Scientist: The binder covers a sheet face and adjoining loops on a ubiquitin-like domain-containing protein from Neopterygii, reaching toward its C-terminal tail.

The target sequence is MGKIYQVTVNGFRGEKMVIDVANTVEQMNSTTVLQLKKKIAEKLPGNLGGDPETMRLIFTDKQLEDPCLLSSYGIQSQSVIQIVLRVPGGWKE

The starting minibinder, 93 residues long, is SEKKLIDLILIELNKFLEQNGMKPVKNKKEFLKFLAKQDIDLAFTIMIYIYYNLGKKDKKLPEEFFKFLEKNFDSEKESYRKFLKYFKKFIKQ

Colleague: Binder helix 3 runs across target F12, R13, R56, I58 and L85, with helices 1 and 5 alongside. Structures and outcomes alike are computed rather than measured, each effect coming from a comparison of predicted interfaces. Every round mutates the reference, meaning the best binder so far.

Scientist: F16L+N53D would impair recognition of the target. True?

Colleague: True, recognition is predicted to be badly impaired. F16 in helix 1 rests against target Q82, and N53 in helix 3 hydrogen-bonds to the backbone of target R13. Leucine offers less surface, and aspartate cannot donate a hydrogen bond. Either could matter, but the variant cannot be placed reliably enough to tell.

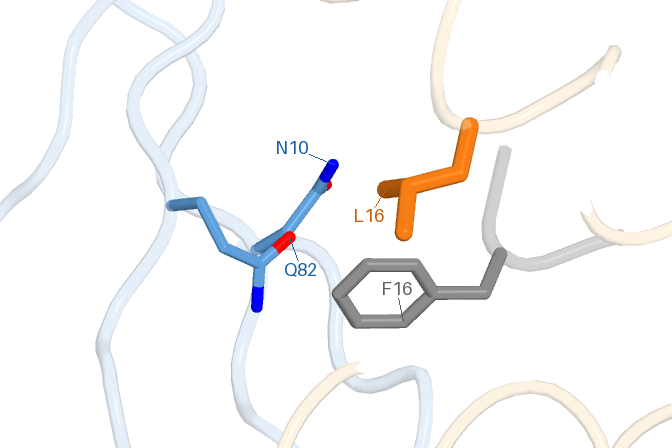
F16L near target N10 and Q82, with the old side chain gray, the new one orange and target residues blue. The close-ups each come from a single predicted structure, whose polar contacts are dashed; the text goes by what most predictions agree on, which may be fewer bonds.

Scientist: Is the F16Y+L42M+Y52G variant going to bind the target worse?

Colleague: Yes, far worse in the prediction, with no dependable binding position. In helix 3, L42 originally touches target I58 and Y52 lies against target R13. Glycine removes that ring and tends to loosen helices, a plausible cost, though the flexible methionine and the added hydroxyl at 16 could contribute.

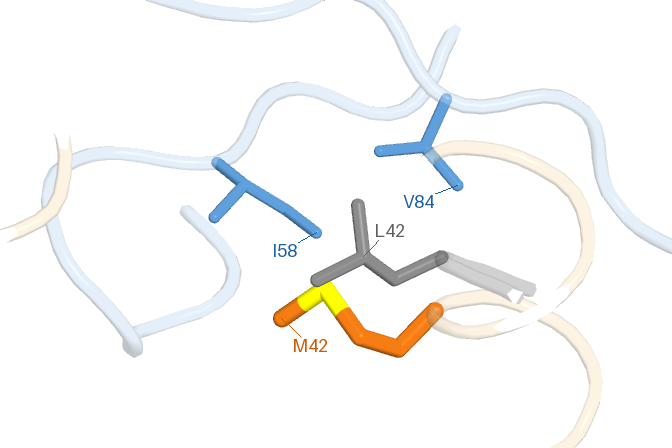
L42M beside target I58 and V84.

Scientist: Is T45V+K82I+Y86Q something I'd regret ordering, binding-wise?

Colleague: Probably; predicted binding gets much worse, and the complex becomes uncertain. T45 in helix 3 touches target F12 and V84 and hydrogen-bonds to the backbone of target L85. Valine has a similar shape but no hydroxyl for that bond. Helix 5 also gives up the lysine that meets target W91 and the ring covering target V87 and P88.

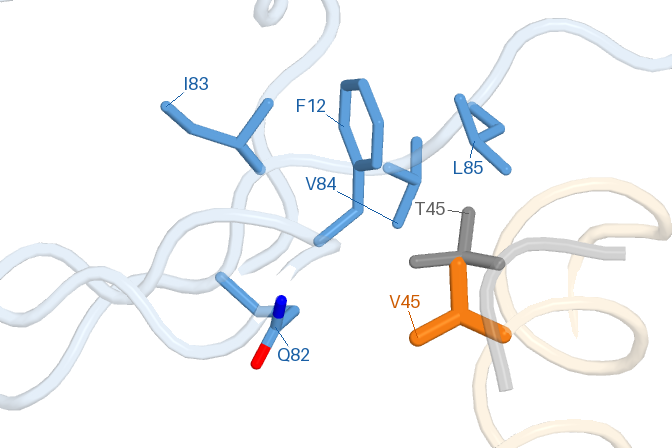
T45V among target F12, V84 and L85.

Scientist: Q19G+Y49E+K82A would weaken recognition. True?

Colleague: True, it is expected to weaken. Q19 in helix 1 only grazes the target, so glycine has little contact to lose. Y49 in helix 3 lies over target R13 and G14, whereas glutamate meets target G11, and A82 lets go of target W91. Binder T45 and I48 also leave target F12, suggesting a disturbed hydrophobic center despite new contacts nearby.

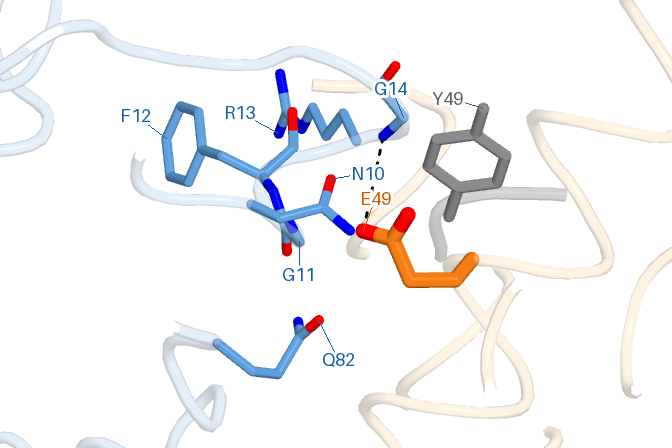
Y49E near target G11, F12, R13 and G14.

Scientist: Will the Q19E+F83L variant bind worse?

Colleague: No, the prediction is better, and it becomes the reference. Where glutamine merely brushed the surface, E19 hydrogen-bonds to target N10 and forms a salt bridge with target K16, an acid meeting a base. Position 83 in helix 5 has no lasting target contact either way. The glutamate is the visible explanation, but the mutations arrive together.

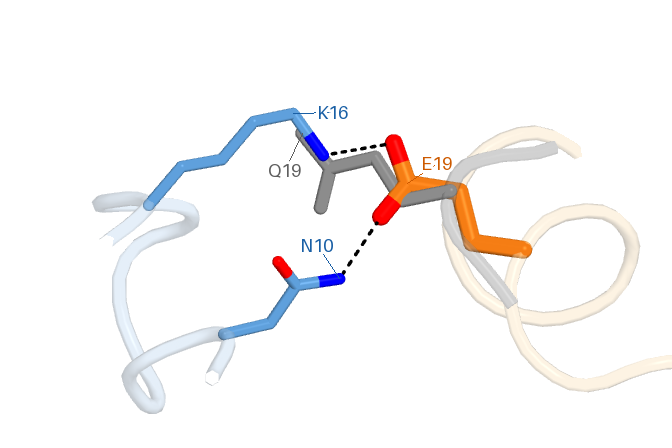
Q19E with target N10 and K16.

Scientist: Would I regret ordering D41K+F44Y+Y52D?

Colleague: Probably; modelled binding falls sharply, and no trustworthy arrangement emerges. All are in helix 3. D41 pairs with target R56 and hydrogen-bonds to the backbone of target V87, so lysine would bring positive charge toward an arginine. F44Y adds a hydroxyl by the hydrophobic target L85 and V87, while Y52D removes the ring against target R13.

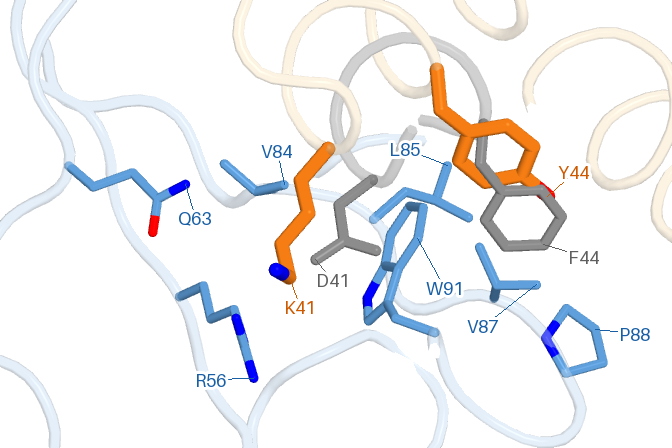
D41K and F44Y near target R56, L85 and V87.

Scientist: I48V+Y49Q+Y86V would impair recognition. True?

Colleague: True, and severely, according to the prediction. In helix 3, V48 keeps target L85 but no longer reaches target F12, and Q49 trades contact with target R13 and G14 for a hydrogen bond to the target's G11 backbone. V86 keeps target V87 but loses P88. Every side chain shrinks, and the lost coverage probably outweighs the new bond.

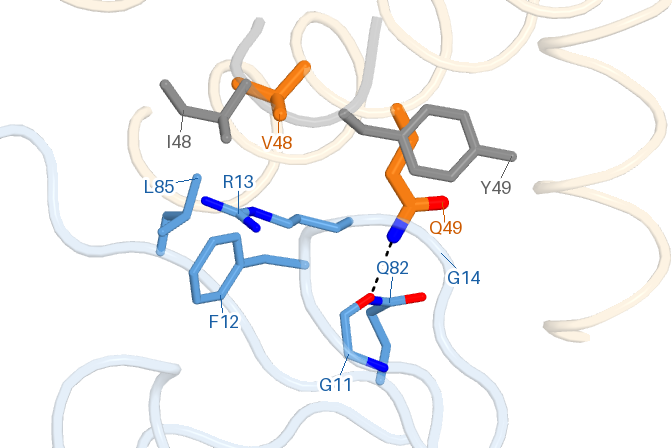
Y49Q and I48V near target G11, F12, R13 and L85.

Scientist: Is D39A+Y52R going to bind worse?

Colleague: Yes, much worse, as computed. D39, in the loop before helix 3, only skims target Q63 in this reference, and alanine makes no stable contact. R52 gains a hydrogen bond to the backbone of target F12 but sits close to target R13, where like charges may repel. Binder I48 also loses target F12, and binder Y49 loses target R13.

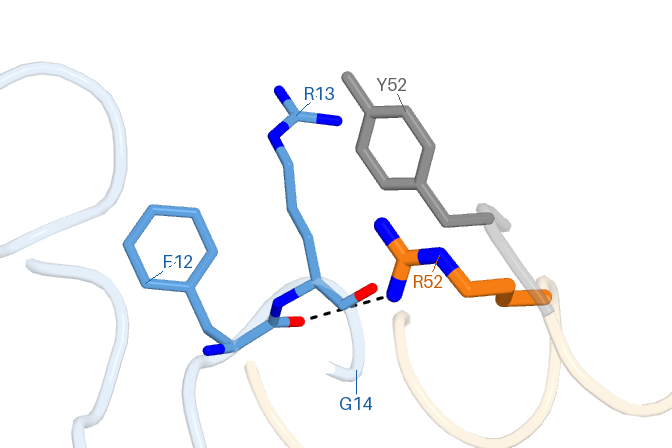
Y52R beside target F12, R13 and G14.

Scientist: Binding-wise, would I regret E19Q+N53Q?

Colleague: Not really; predicted binding is about unchanged, and the reference stays. Q53 preserves the hydrogen bond to the backbone of target R13, as another amide can. Q19 gives up the bonds to target N10 and K16. So either those are worth less than they appear, or Q53 offsets their loss.

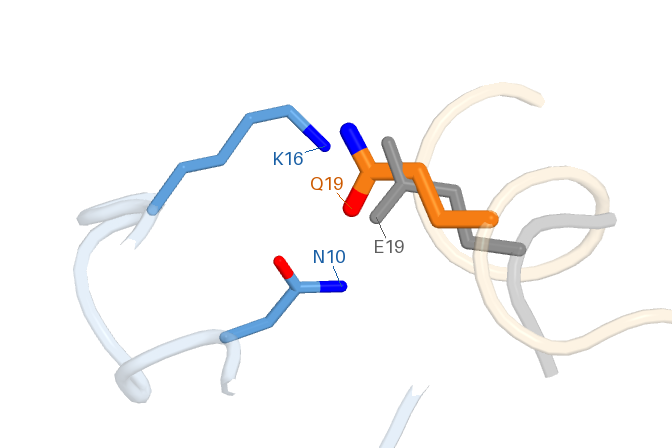
E19Q with target N10 and K16.

Scientist: N53Q+S79K+K82Y would impair recognition. True?

Colleague: Not true; recognition is predicted to improve, making this the new reference. Q53 again holds the backbone of target R13, while helix 5 takes hold of the tail. Unlike the uninvolved serine, K79 lies against target W91 and forms a salt bridge with target E93. The lysine at 82 only skirted the tail in the previous reference, but tyrosine contacts target V87 and W91 and hydrogen-bonds to the target backbone at P88 and G90. Binder E78 now meets target W91 too. Enclosing that large ring plausibly drives the gain, though no mutation is isolated.

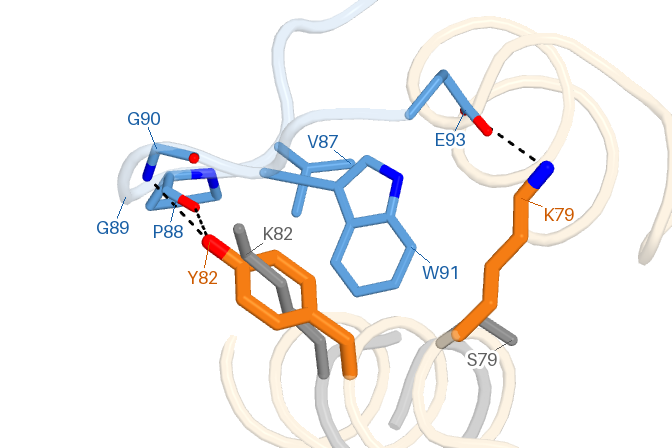
K82Y and S79K along target V87, P88, G90, W91 and E93.

Scientist: Does the E19Y+I40K+E78S variant bind worse?

Colleague: Yes, far worse by prediction. Y19 loses the polar bonds to target N10 and K16. K40, in helix 3, keeps isoleucine's contact with target W91 and adds a hydrogen bond to the backbone of target V87, but short S78 hardly reaches the tail. Binder K79 loses its bridge to target E93 and Y82 its bond to target G90, so a looser tail may be responsible.

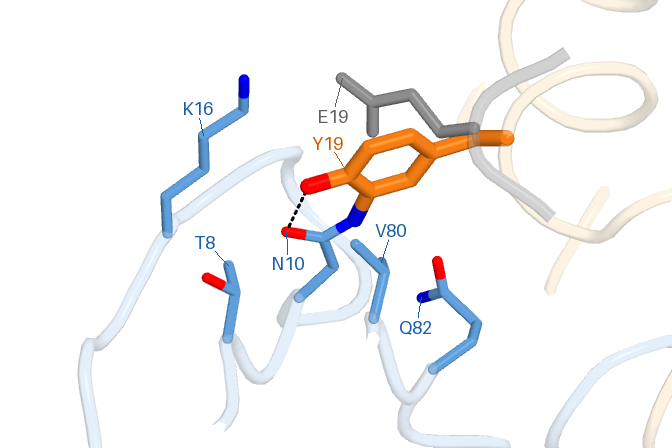
E19Y near target N10, K16 and V80.

Scientist: Is F16Q+D39H+F44E an order I'd regret?

Colleague: Probably; expected binding is far poorer, with no credible placement on the target. D39 bridges to target R56 in the current reference, which a mostly neutral histidine would do poorly. F44E would put a charge against hydrophobic target L85 and V87, and F16Q removes the ring on target Q82.

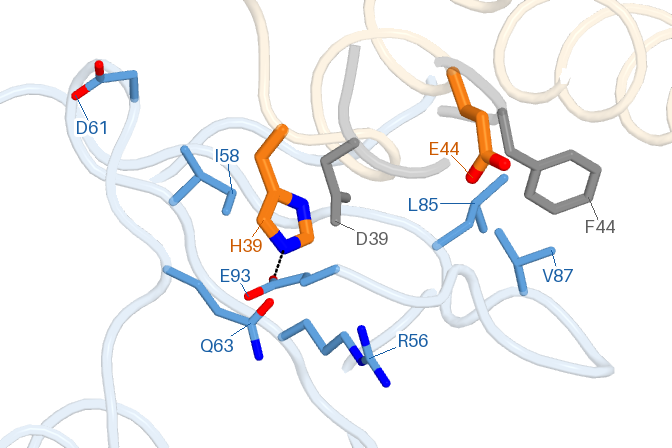
D39H and F44E near target R56, L85 and V87.

Scientist: Y49A+K79N would hurt recognition. True?

Colleague: True, the predicted loss is large. Alanine gives up tyrosine's contact with target G14, and neighboring binder Q53 loses its bond to target R13. N79 still touches target W91 but has no charge to pair with target E93, and binder Y82 loses its bond to target G90. Both ends of the interface seem to slacken.

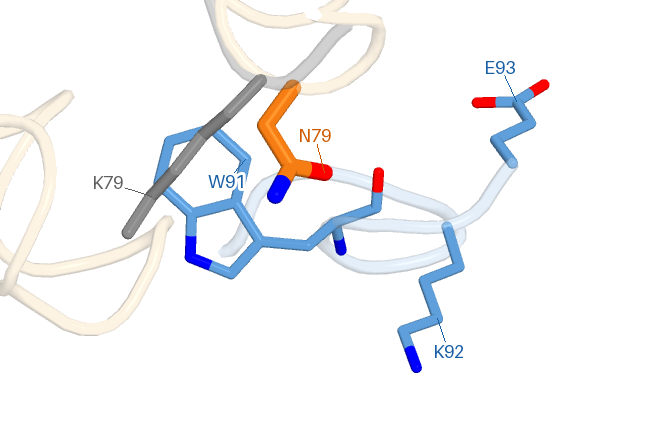
K79N beside target W91, K92 and E93.

Scientist: Is F44L+E78P+K79S going to bind worse?

Colleague: Yes, the modelled binding is much worse. L44 retains target L85 but not V87. P78 drops target W91, and proline may strain helix 5. S79 still meets target W91 without bridging to E93. Binder Y82 loses part of its hold as well, again suggesting a poorly supported tail.

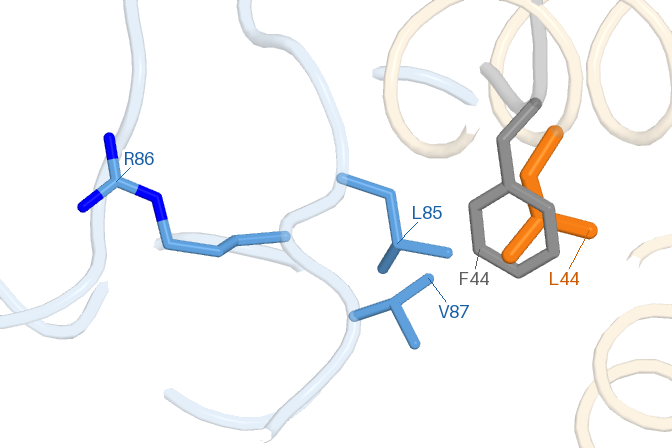
F44L near target L85, R86 and V87.

Scientist: Would I regret I40W+D41W+Y86W?

Colleague: Probably; binding is predicted to get worse. W86 keeps tyrosine's contacts with target V87 and P88, but W40 meets target G90 instead of W91. W41 contacts target I58, Q63 and V84, abandoning the salt bridge to target R56 and the bond to target V87. The extra bulk apparently fails to repay those losses.

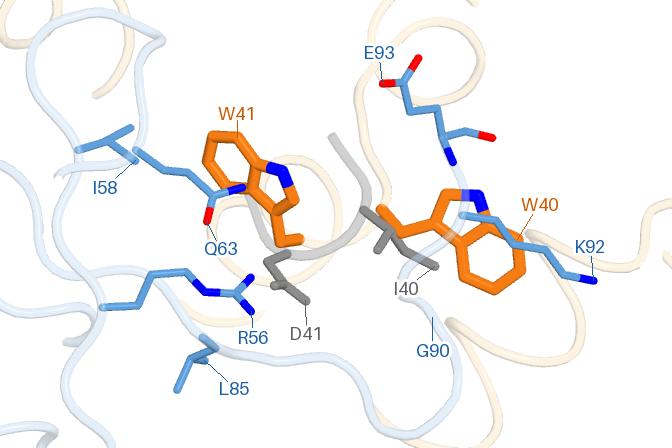
D41W and I40W near target R56, I58, Q63 and G90.

Scientist: D41E+E78K+F90M would impair recognition. True?

Colleague: True, the prediction shows impairment. Yet E41 keeps aspartate's interactions and adds a salt bridge with target R86, and K78 still touches target W91. In helix 5, M90 keeps target F12 but loses phenylalanine's contact with target L85. That gap, or the charge reversal at 78, may be the cost; the contacts don't settle it.

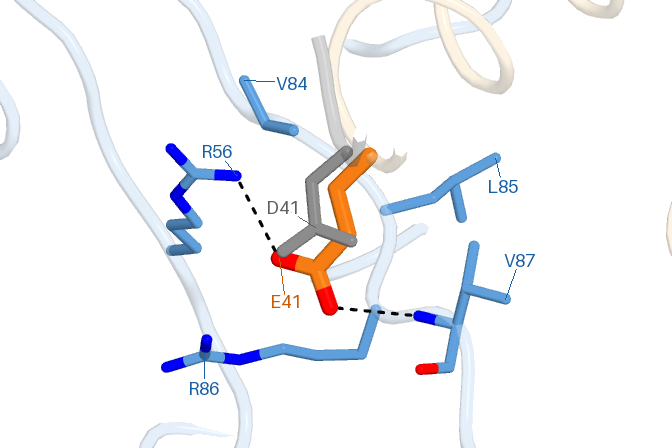
D41E with target R56, R86 and V87.

Scientist: Will F44L+E78K bind the target worse?

Colleague: Yes, far worse in the model. K78 stays against target W91, while L44 again loses target V87, and a new hydrogen bond from binder Y52 to target R13 doesn't compensate. Both F44L variants fare very poorly, which suggests the ring is needed to span target L85 and V87, although both also alter E78.

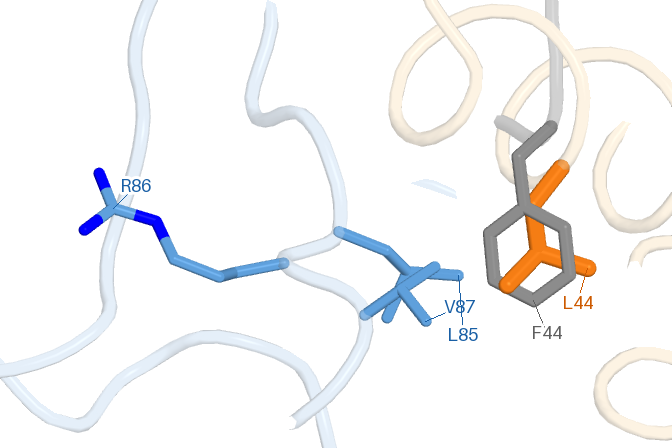
F44L beside target L85, R86 and V87.

Scientist: Is I40P+K79T+F90L something I'd regret ordering?

Colleague: Probably; computed binding drops steeply. P40 and T79 both remain against target W91, but threonine cannot form the salt bridge to target E93, and binder E78 slips off the tryptophan. L90 loses both target F12 and L85, suggesting that leucine is too small to stand in for the ring.

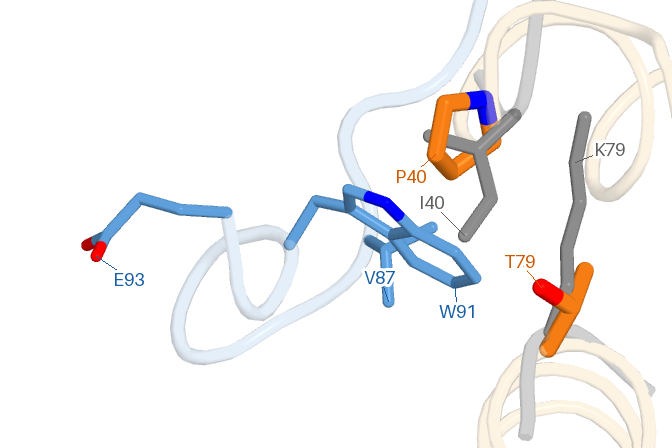
I40P and K79T near target V87, W91 and E93.

Scientist: I40S+Q53E+Y86N would impair recognition. True?

Colleague: True, a large decline is predicted. E53 loses the hydrogen bond to the backbone of target R13, perhaps because glutamate lacks the amide's donor. Binder T45 also leaves target F12. S40 and N86 keep their predecessors' partners in the target's tail, but these small polar side chains probably bury less hydrophobic surface.

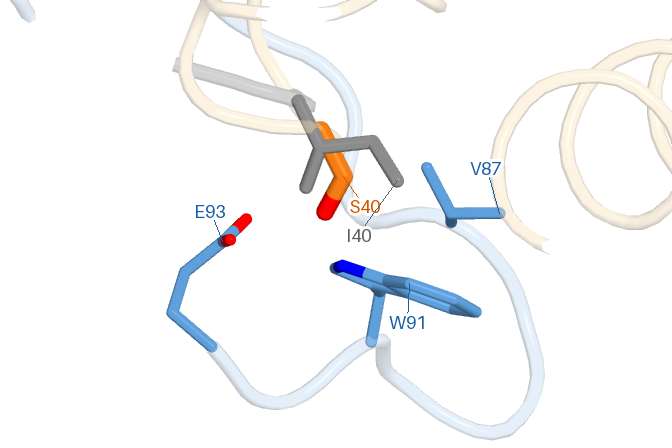
I40S near target V87, W91 and E93.

Scientist: Which design comes out best overall?

Colleague: The reference from round 10, carrying Q19E+N53Q+S79K+K82Y+F83L. Its interface is modelled with confidence, and it is predicted to bind far better than the start.

Its sequence is SEKKLIDLILIELNKFLEENGMKPVKNKKEFLKFLAKQDIDLAFTIMIYIYYQLGKKDKKLPEEFFKFLEKNFDSEKEKYRYLLKYFKKFIKQ

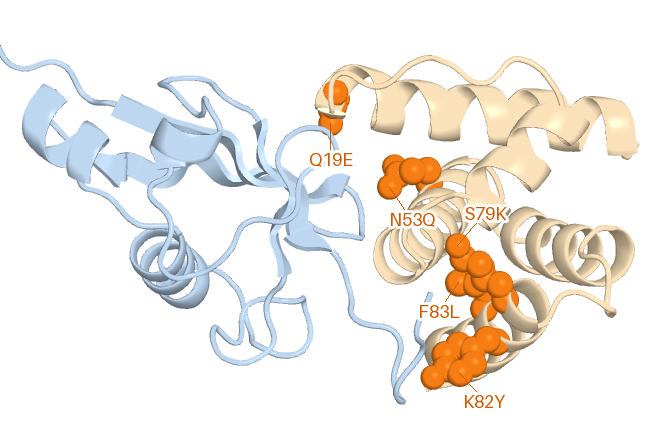
The whole final complex, with the target pale blue, the binder pale orange and the side chains that differ from the start as orange spheres.

Scientist: So what does this target want from a binder?

Colleague: With the caution that mutations always come in groups, the predictions favor a hydrophobic center over target F12, L85 and V87, built from binder F44, I48, Y86 and F90, with L42 on target I58 and T45 bonding to the target backbone. Around it they favor acids at binder 39 and 41 facing target R56, tyrosines at 49 and 52 and an amide at 53 along the target's R13 loop, and F16 against target Q82. E19 complements target K16, though its benefit is less certain.

At the tail, they favor surrounding target W91 with binder I40, E78, K79 and Y82, the lysine pairing with target E93 and the tyrosine bonding to the target backbone. They disfavor shrinking or charging the hydrophobic center, removing that lysine, and placing positive charge beside target R13 or R56.